Biochemist: The binder covers a mostly helical surface of an anti-sigma factor antagonist from Thermomonosporaceae, where hydrophobic side chains lie among polar and charged ones.

The target sequence is: MGLALHTTRQDGRATIAARGSIDLHSSDELRSRLTELVDAGEREVVVDLTAVDFCDSSGLNVLVRAYKHARAQNATLTVTGAYGRVENVLRTTGLDRFLIGGAAGEGVGT

The starting minibinder, 66 residues long, is: PQPEAEREARELIREVADDALPKVKDPEEVRELKRIKGLALPGVPLTPGEAKRYARRVFEIYVNNP

Predicted structure:
Amino acid sequence: MGLALHTTRQDGRATIAARGSIDLHSSDELRSRLTELVDAGEREVVVDLTAVDFCDSSGLNVLVRAYKHARAQNATLTVTGAYGRVENVLRTTGLDRFLIGGAAGEGVGT
Amino acid sequence: PQPEAEREARELIREVADDALPKVKDPEEVRELKRIKGLALPGVPLTPGEAKRYARRVFEIYVNNP
Repeated sequence: MGLALHTTRQDGRATIAARGSIDLHSSDELRSRLTELVDAGEREVVVDLTAVDFCDSSGLNVLVRAYKHARAQNATLTVTGAYGRVENVLRTTGLDRFLIGGAAGEGVGT
Repeated sequence: PQPEAEREARELIREVADDALPKVKDPEEVRELKRIKGLALPGVPLTPGEAKRYARRVFEIYVNNP
């Protein structure tokens, strides 16, 4: 049982709600859906992780790739609703600075 | 949670660096990616602050080299 995705669209904002696990077996489905939304011209893409209980490096890589693709199209990609181990992984990997809006300039130390 | 997150950070660093290497033109960035990959290997000492700094650097190189 891996991953369930539900997409809603409003006023140039597309939200993809994910439920379950984002891992090697499910990540291609998420990657394809994110690519489709950006290619369709959505200005703002939000990945809702509220119902996601697991995300490994394969899932994180999908988010990084989608972020790069959105940026190349002058769109934004952010995540919301991360909790527990998923939130911790985002913070430990530094992806929170890229994916959670308003993170620029936070304690980077450079 | 920290040991799990550290493992995922190391794996992500290495995966993104591998994705970036074929696209990077700057020899200094190539050397930097290769060095960071080595530092992210399992069993190599890496502080949490270093892991976050290296992940950020790898991501910056990746997203800035189409």

How do they meet?

Structural biologist: Binder helices 1 and 3 lie across target L60, V64, L95 and F98 and their neighbours. All structures and binding effects here are computed rather than measured, and may be mistaken. Each trial alters the best binder so far, called the reference.

Biochemist: Binder R56, in helix 3, sits near target R97. With R56→I, would the complex be more or less stable?

Structural biologist: More stable, by prediction, so this becomes the reference. I56 packs against target G94, R97 and F98, while binder V16 gains contact with target V64 and binder K52 pairs with target D96. Replacing charge repulsion with nonpolar packing probably helps.

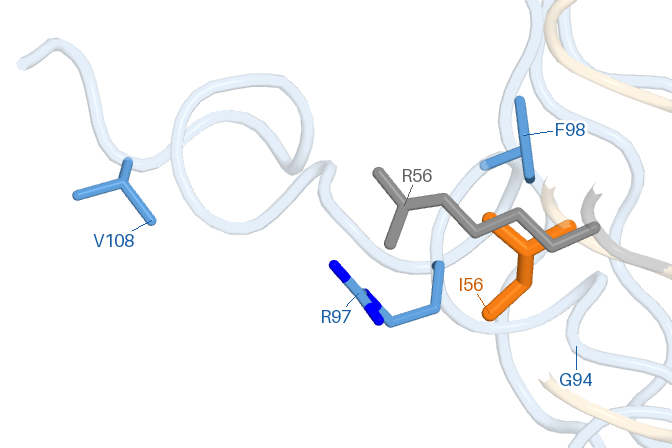
R56→I beside target G94, R97 and F98, with the old side chain gray, the new one orange and target residues blue. Dashes in these pictures mark polar contacts in a single prediction; only those that persist from model to model count as bonds in the text.

Biochemist: Binder A5, in helix 1, touches target T92. Is binding preserved, improved or reduced following A5→L?

Structural biologist: Preserved, in the model, and the reference stays. Leucine touches target V89 instead, apparently trading one contact for another.

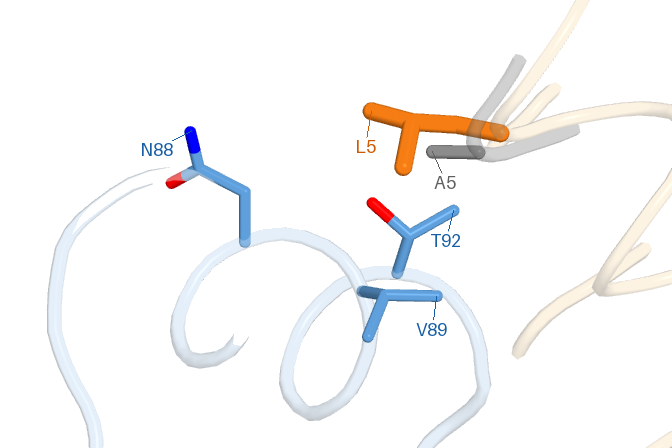
A5→L beside target N88, V89 and T92.

Biochemist: Binder Q2, in a loop, has no steady contact. Binder K52, in helix 3, hydrogen-bonds to the backbone of target R91 and meets G94 and D96. Does Q2→E + K52→A improve on the reference?

Structural biologist: No, predicted binding declines sharply, and the binder cannot be placed reliably. Losing the lysine's contacts is a plausible cause, but neither substitution is tested alone.

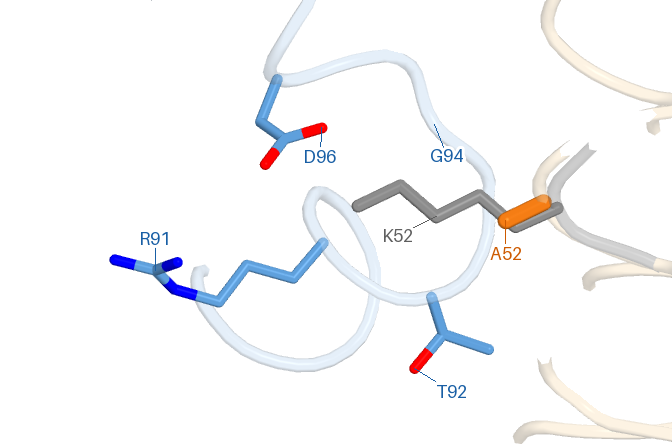
K52→A, laid onto the reference pose, beside target R91, G94 and D96.

Biochemist: Binder L12, in helix 1, nestles against target L60, N61, T93 and L95. How does L12→V + K52→T fare, again replacing that lysine?

Structural biologist: It is predicted to fare far worse, with no dependable bound arrangement. Both shorter side chains may fail to reach their partners, though their effects cannot be separated.

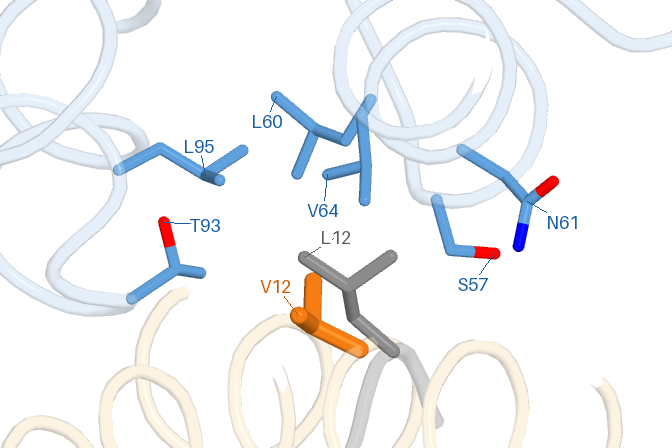
L12→V, laid onto the reference pose, beside target L60, N61, T93 and L95.

Biochemist: Binder D19, in helix 1, forms a salt bridge with target R65. Would D19→P make the complex more or less stable?

Structural biologist: Less stable, as modelled. Proline only grazes target R65, and binder V16 and V63 lose contact with target V64 and R71, respectively. The missing charge and proline's tendency to disturb helices could both contribute.

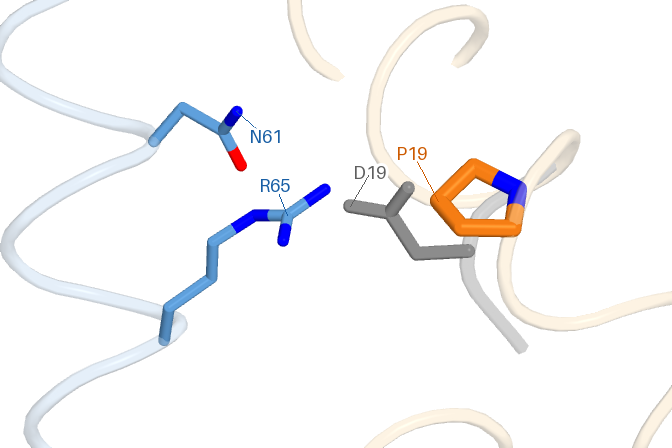
D19→P beside target N61 and R65.

Biochemist: Back at binder L12, against target L60, N61, T93 and L95, is binding preserved, improved or reduced following L12→H?

Structural biologist: Predicted binding is preserved, and leucine stays. Histidine keeps target L60 and T93. Binder A55 and F59 gain contacts while V16, K52 and V63 lose some, so the shifts may cancel.

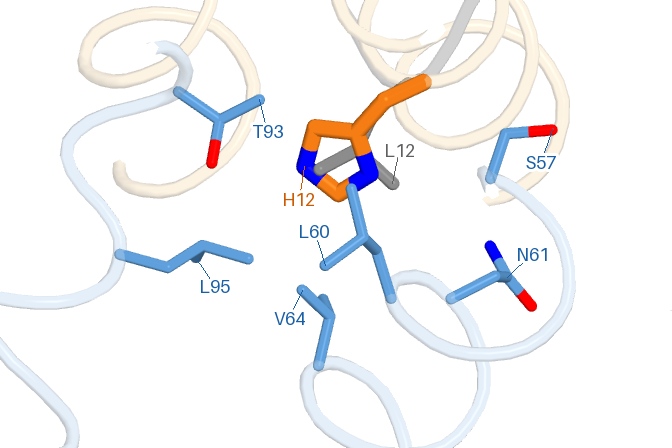
L12→H beside target L60, N61, T93 and L95.

Biochemist: Binder Y62, in helix 3, lies against target V64, R65 and K68, with a backbone hydrogen bond to K68. Does Y62→L improve binding?

Structural biologist: No, computed binding falls steeply. Leucine retains only the packing against target K68, suggesting that the broad aromatic ring spans a surface leucine cannot.

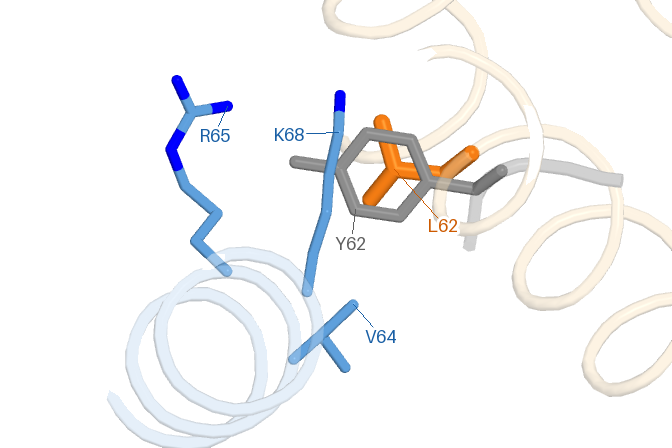
Y62→L beside target V64, R65 and K68.

Biochemist: Binder E15, in helix 1, just brushes target S57 and N61. How does E15→M fare?

Structural biologist: Better in the prediction, and it joins the reference. Methionine packs against both residues, and binder A5 gains contact with target V89. A flexible, uncharged chain probably settles here without the cost of stripping water from a carboxylate.

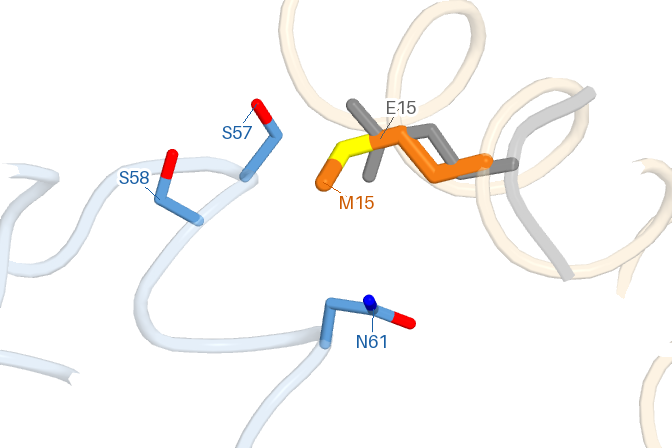
E15→M beside target S57, S58 and N61.

Biochemist: Binder V63, in helix 3, rests on target Y67 and K68. Would V63→A leave the complex more or less stable?

Structural biologist: Less stable, by prediction. Alanine touches target R71 instead, and its lone methyl group seems too small to replace valine's packing.

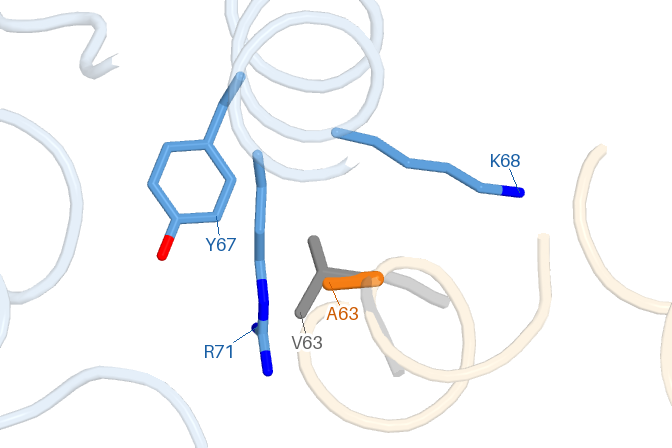
V63→A beside target Y67, K68 and R71.

Biochemist: Binder V16, in helix 1, touches target V64. Is binding preserved, improved or reduced following V16→Y?

Structural biologist: Greatly reduced, in the model. Tyrosine hydrogen-bonds to target N61 and packs against V64 and R65, but binder A5 loses target V89, and binder E8 loses contacts with target D56 and S57. The bulky ring may lever helix 1 out of position.

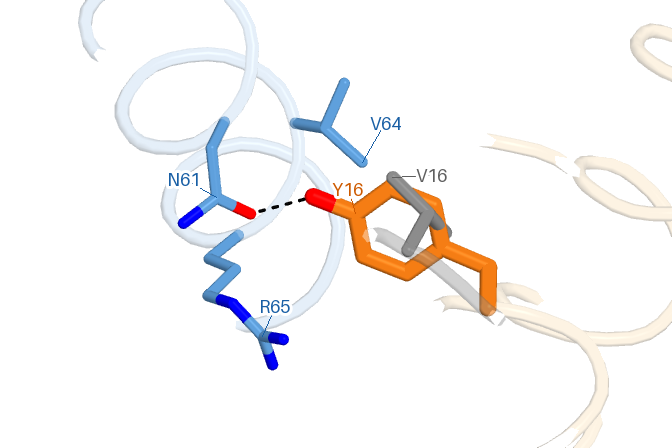
V16→Y beside target N61, V64 and R65.

Biochemist: Binder K52 still bonds to the backbone of target R91 and touches G94, with the positive R97 nearby. Does K52→H improve binding?

Structural biologist: No, predicted binding declines. Histidine keeps only target G94, apparently giving up the hydrogen bond with nothing to compensate.

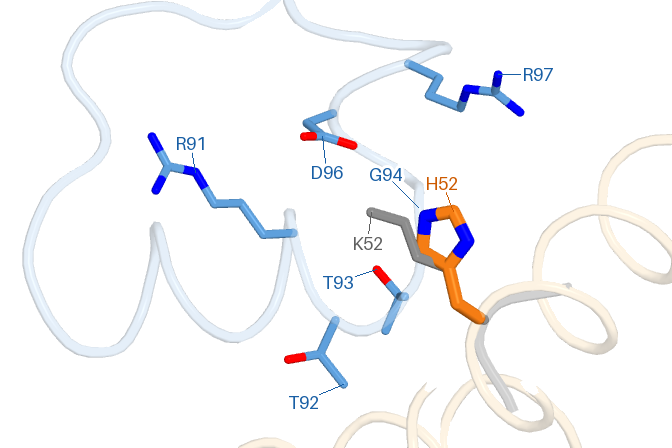
K52→H beside target R91, G94 and R97.

Biochemist: Binder E8, in helix 1, touches target D56 and V89 and hydrogen-bonds to S57. How does E8→I fare?

Structural biologist: Better, as computed, and it is carried forward. Isoleucine packs against target F54, D56, S57 and V89. Wider packing and removal of a negative charge beside D56 probably outweigh the lost hydrogen bonds.

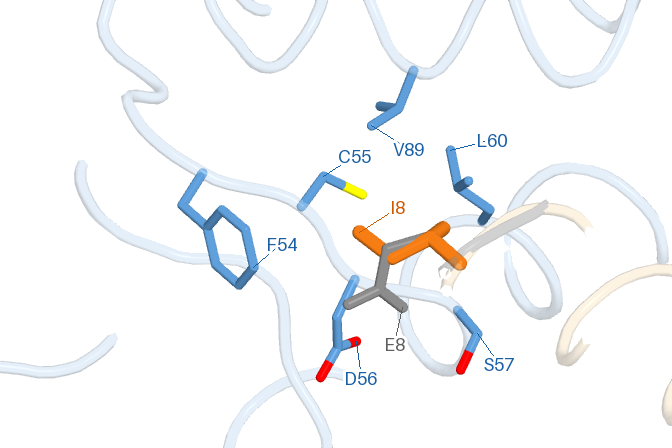
E8→I beside target F54, D56, S57 and V89.

Biochemist: Binder V16 still rests on target V64. With V16→T, would the complex be more or less stable?

Structural biologist: About equally stable in the model, so valine stays. Threonine hardly reaches target V64. Taken with the tyrosine trial, this suggests that compact size matters more here than that contact.

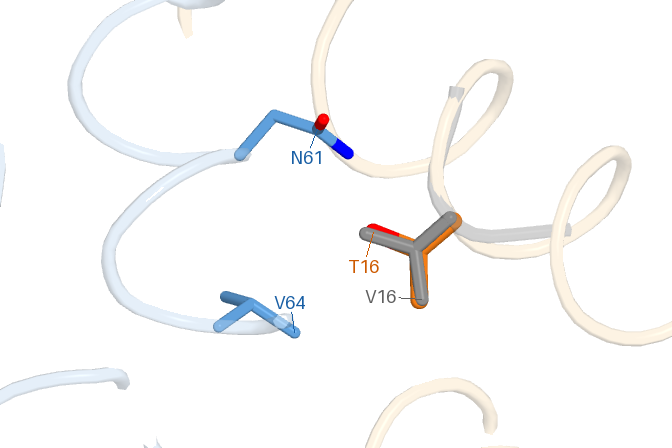
V16→T beside target N61 and V64.

Biochemist: In binder helix 3, A51 has no consistent partner, while F59 meets target L95 and F98. Is binding preserved, improved or reduced following A51→I + F59→I?

Structural biologist: Improved, by prediction, and both enter the reference. I59 keeps those partners and adds target V64, I51 skims target T92, and binder A55 gains target T93. The helix may seat more snugly, but neither substitution can take the credit alone.

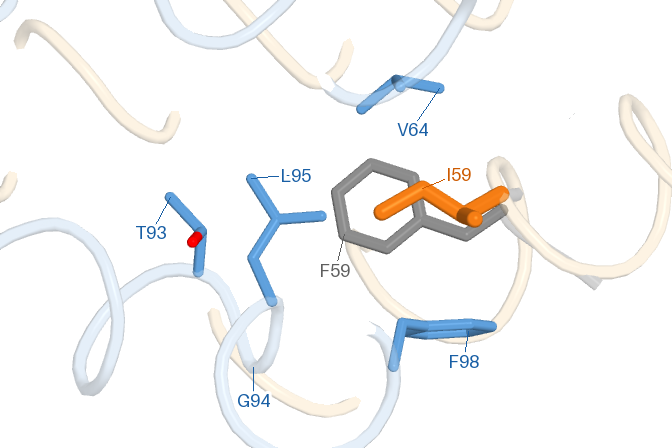
F59→I beside target V64, L95 and F98.

Biochemist: Binder I56 lies against target G94, R97 and F98. Does I56→L improve on the reference?

Structural biologist: No, modelled binding is on a par, and isoleucine stays. Leucine keeps target G94 and F98, though binder E60 loses its contact with F98. Either aliphatic side chain seems adequate.

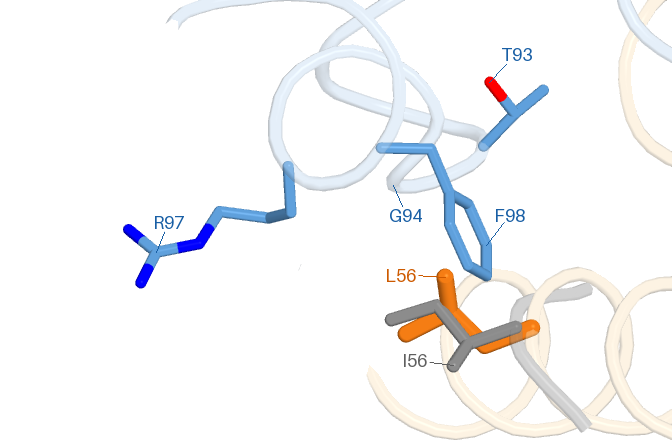
I56→L beside target G94, R97 and F98.

Biochemist: Given binder K52's backbone bond to target R91 and contact with G94, how does K52→W fare?

Structural biologist: About equally in the prediction, so lysine stays. Tryptophan loses the hydrogen bond but packs against target G94 and R97. Its larger ring may supply the compensation that histidine lacks.

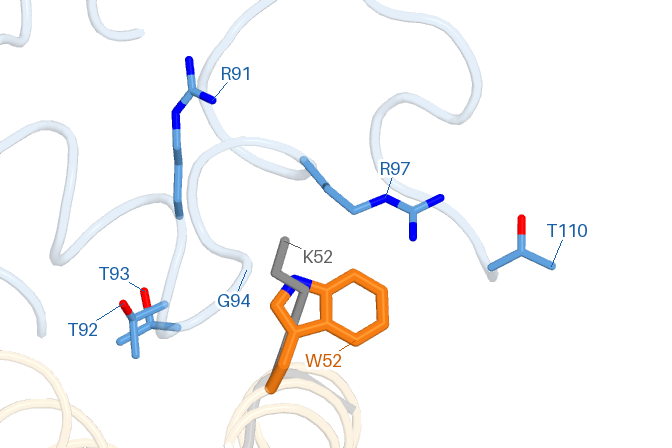
K52→W beside target R91, G94 and R97.

Biochemist: Binder E4, in helix 1, forms a salt bridge with target R85, and binder A55, in helix 3, touches target T93. Would E4→S + A55→Y make the complex more or less stable?

Structural biologist: Much less stable, as computed. Serine scarcely meets target R85, which binder Q2 now touches, and tyrosine packs against target T93 and L95. Binder L12, I56 and E60 lose target T93, G94 and F98, respectively. Crowding by the ring, the lost salt bridge, or both could be responsible.

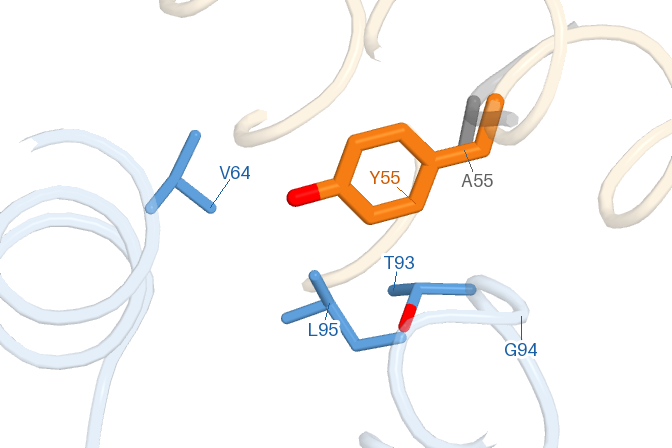
A55→Y beside target V64, T93 and L95.

Biochemist: Which design is best overall?

Structural biologist: The one carrying E8→I + E15→M + A51→I + R56→I + F59→I. It is predicted to bind far better than the start, with a confidently modelled interface.

Its sequence is: PQPEAERIARELIRMVADDALPKVKDPEEVRELKRIKGLALPGVPLTPGEIKRYAIRVIEIYVNNP

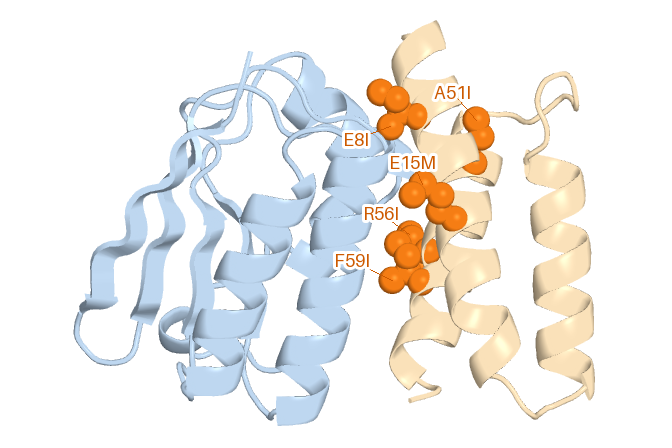
The whole final complex, with the target pale blue, the binder pale orange and side chains that differ from the start as orange spheres.

Biochemist: What does this target want from a binder?

Structural biologist: The predictions favor nonpolar packing from both helices: isoleucine at binder position 8, methionine at 15, and isoleucine or leucine at 56, with isoleucines at 51 and 59 supported only as a pair. Around target V64 to K68, they favor keeping binder Y62's ring, V63's bulk and D19's salt bridge. Binder position 12 accepts leucine or histidine, while 52 does best with a far-reaching side chain, lysine or tryptophan.

They favor compact valine or threonine at binder position 16, and disfavor tyrosine there, proline at 19 and smaller side chains at 62 and 63. They also argue against E4→S + A55→Y together, and against like charges at binder positions 8 and 56, facing target D56 and R97.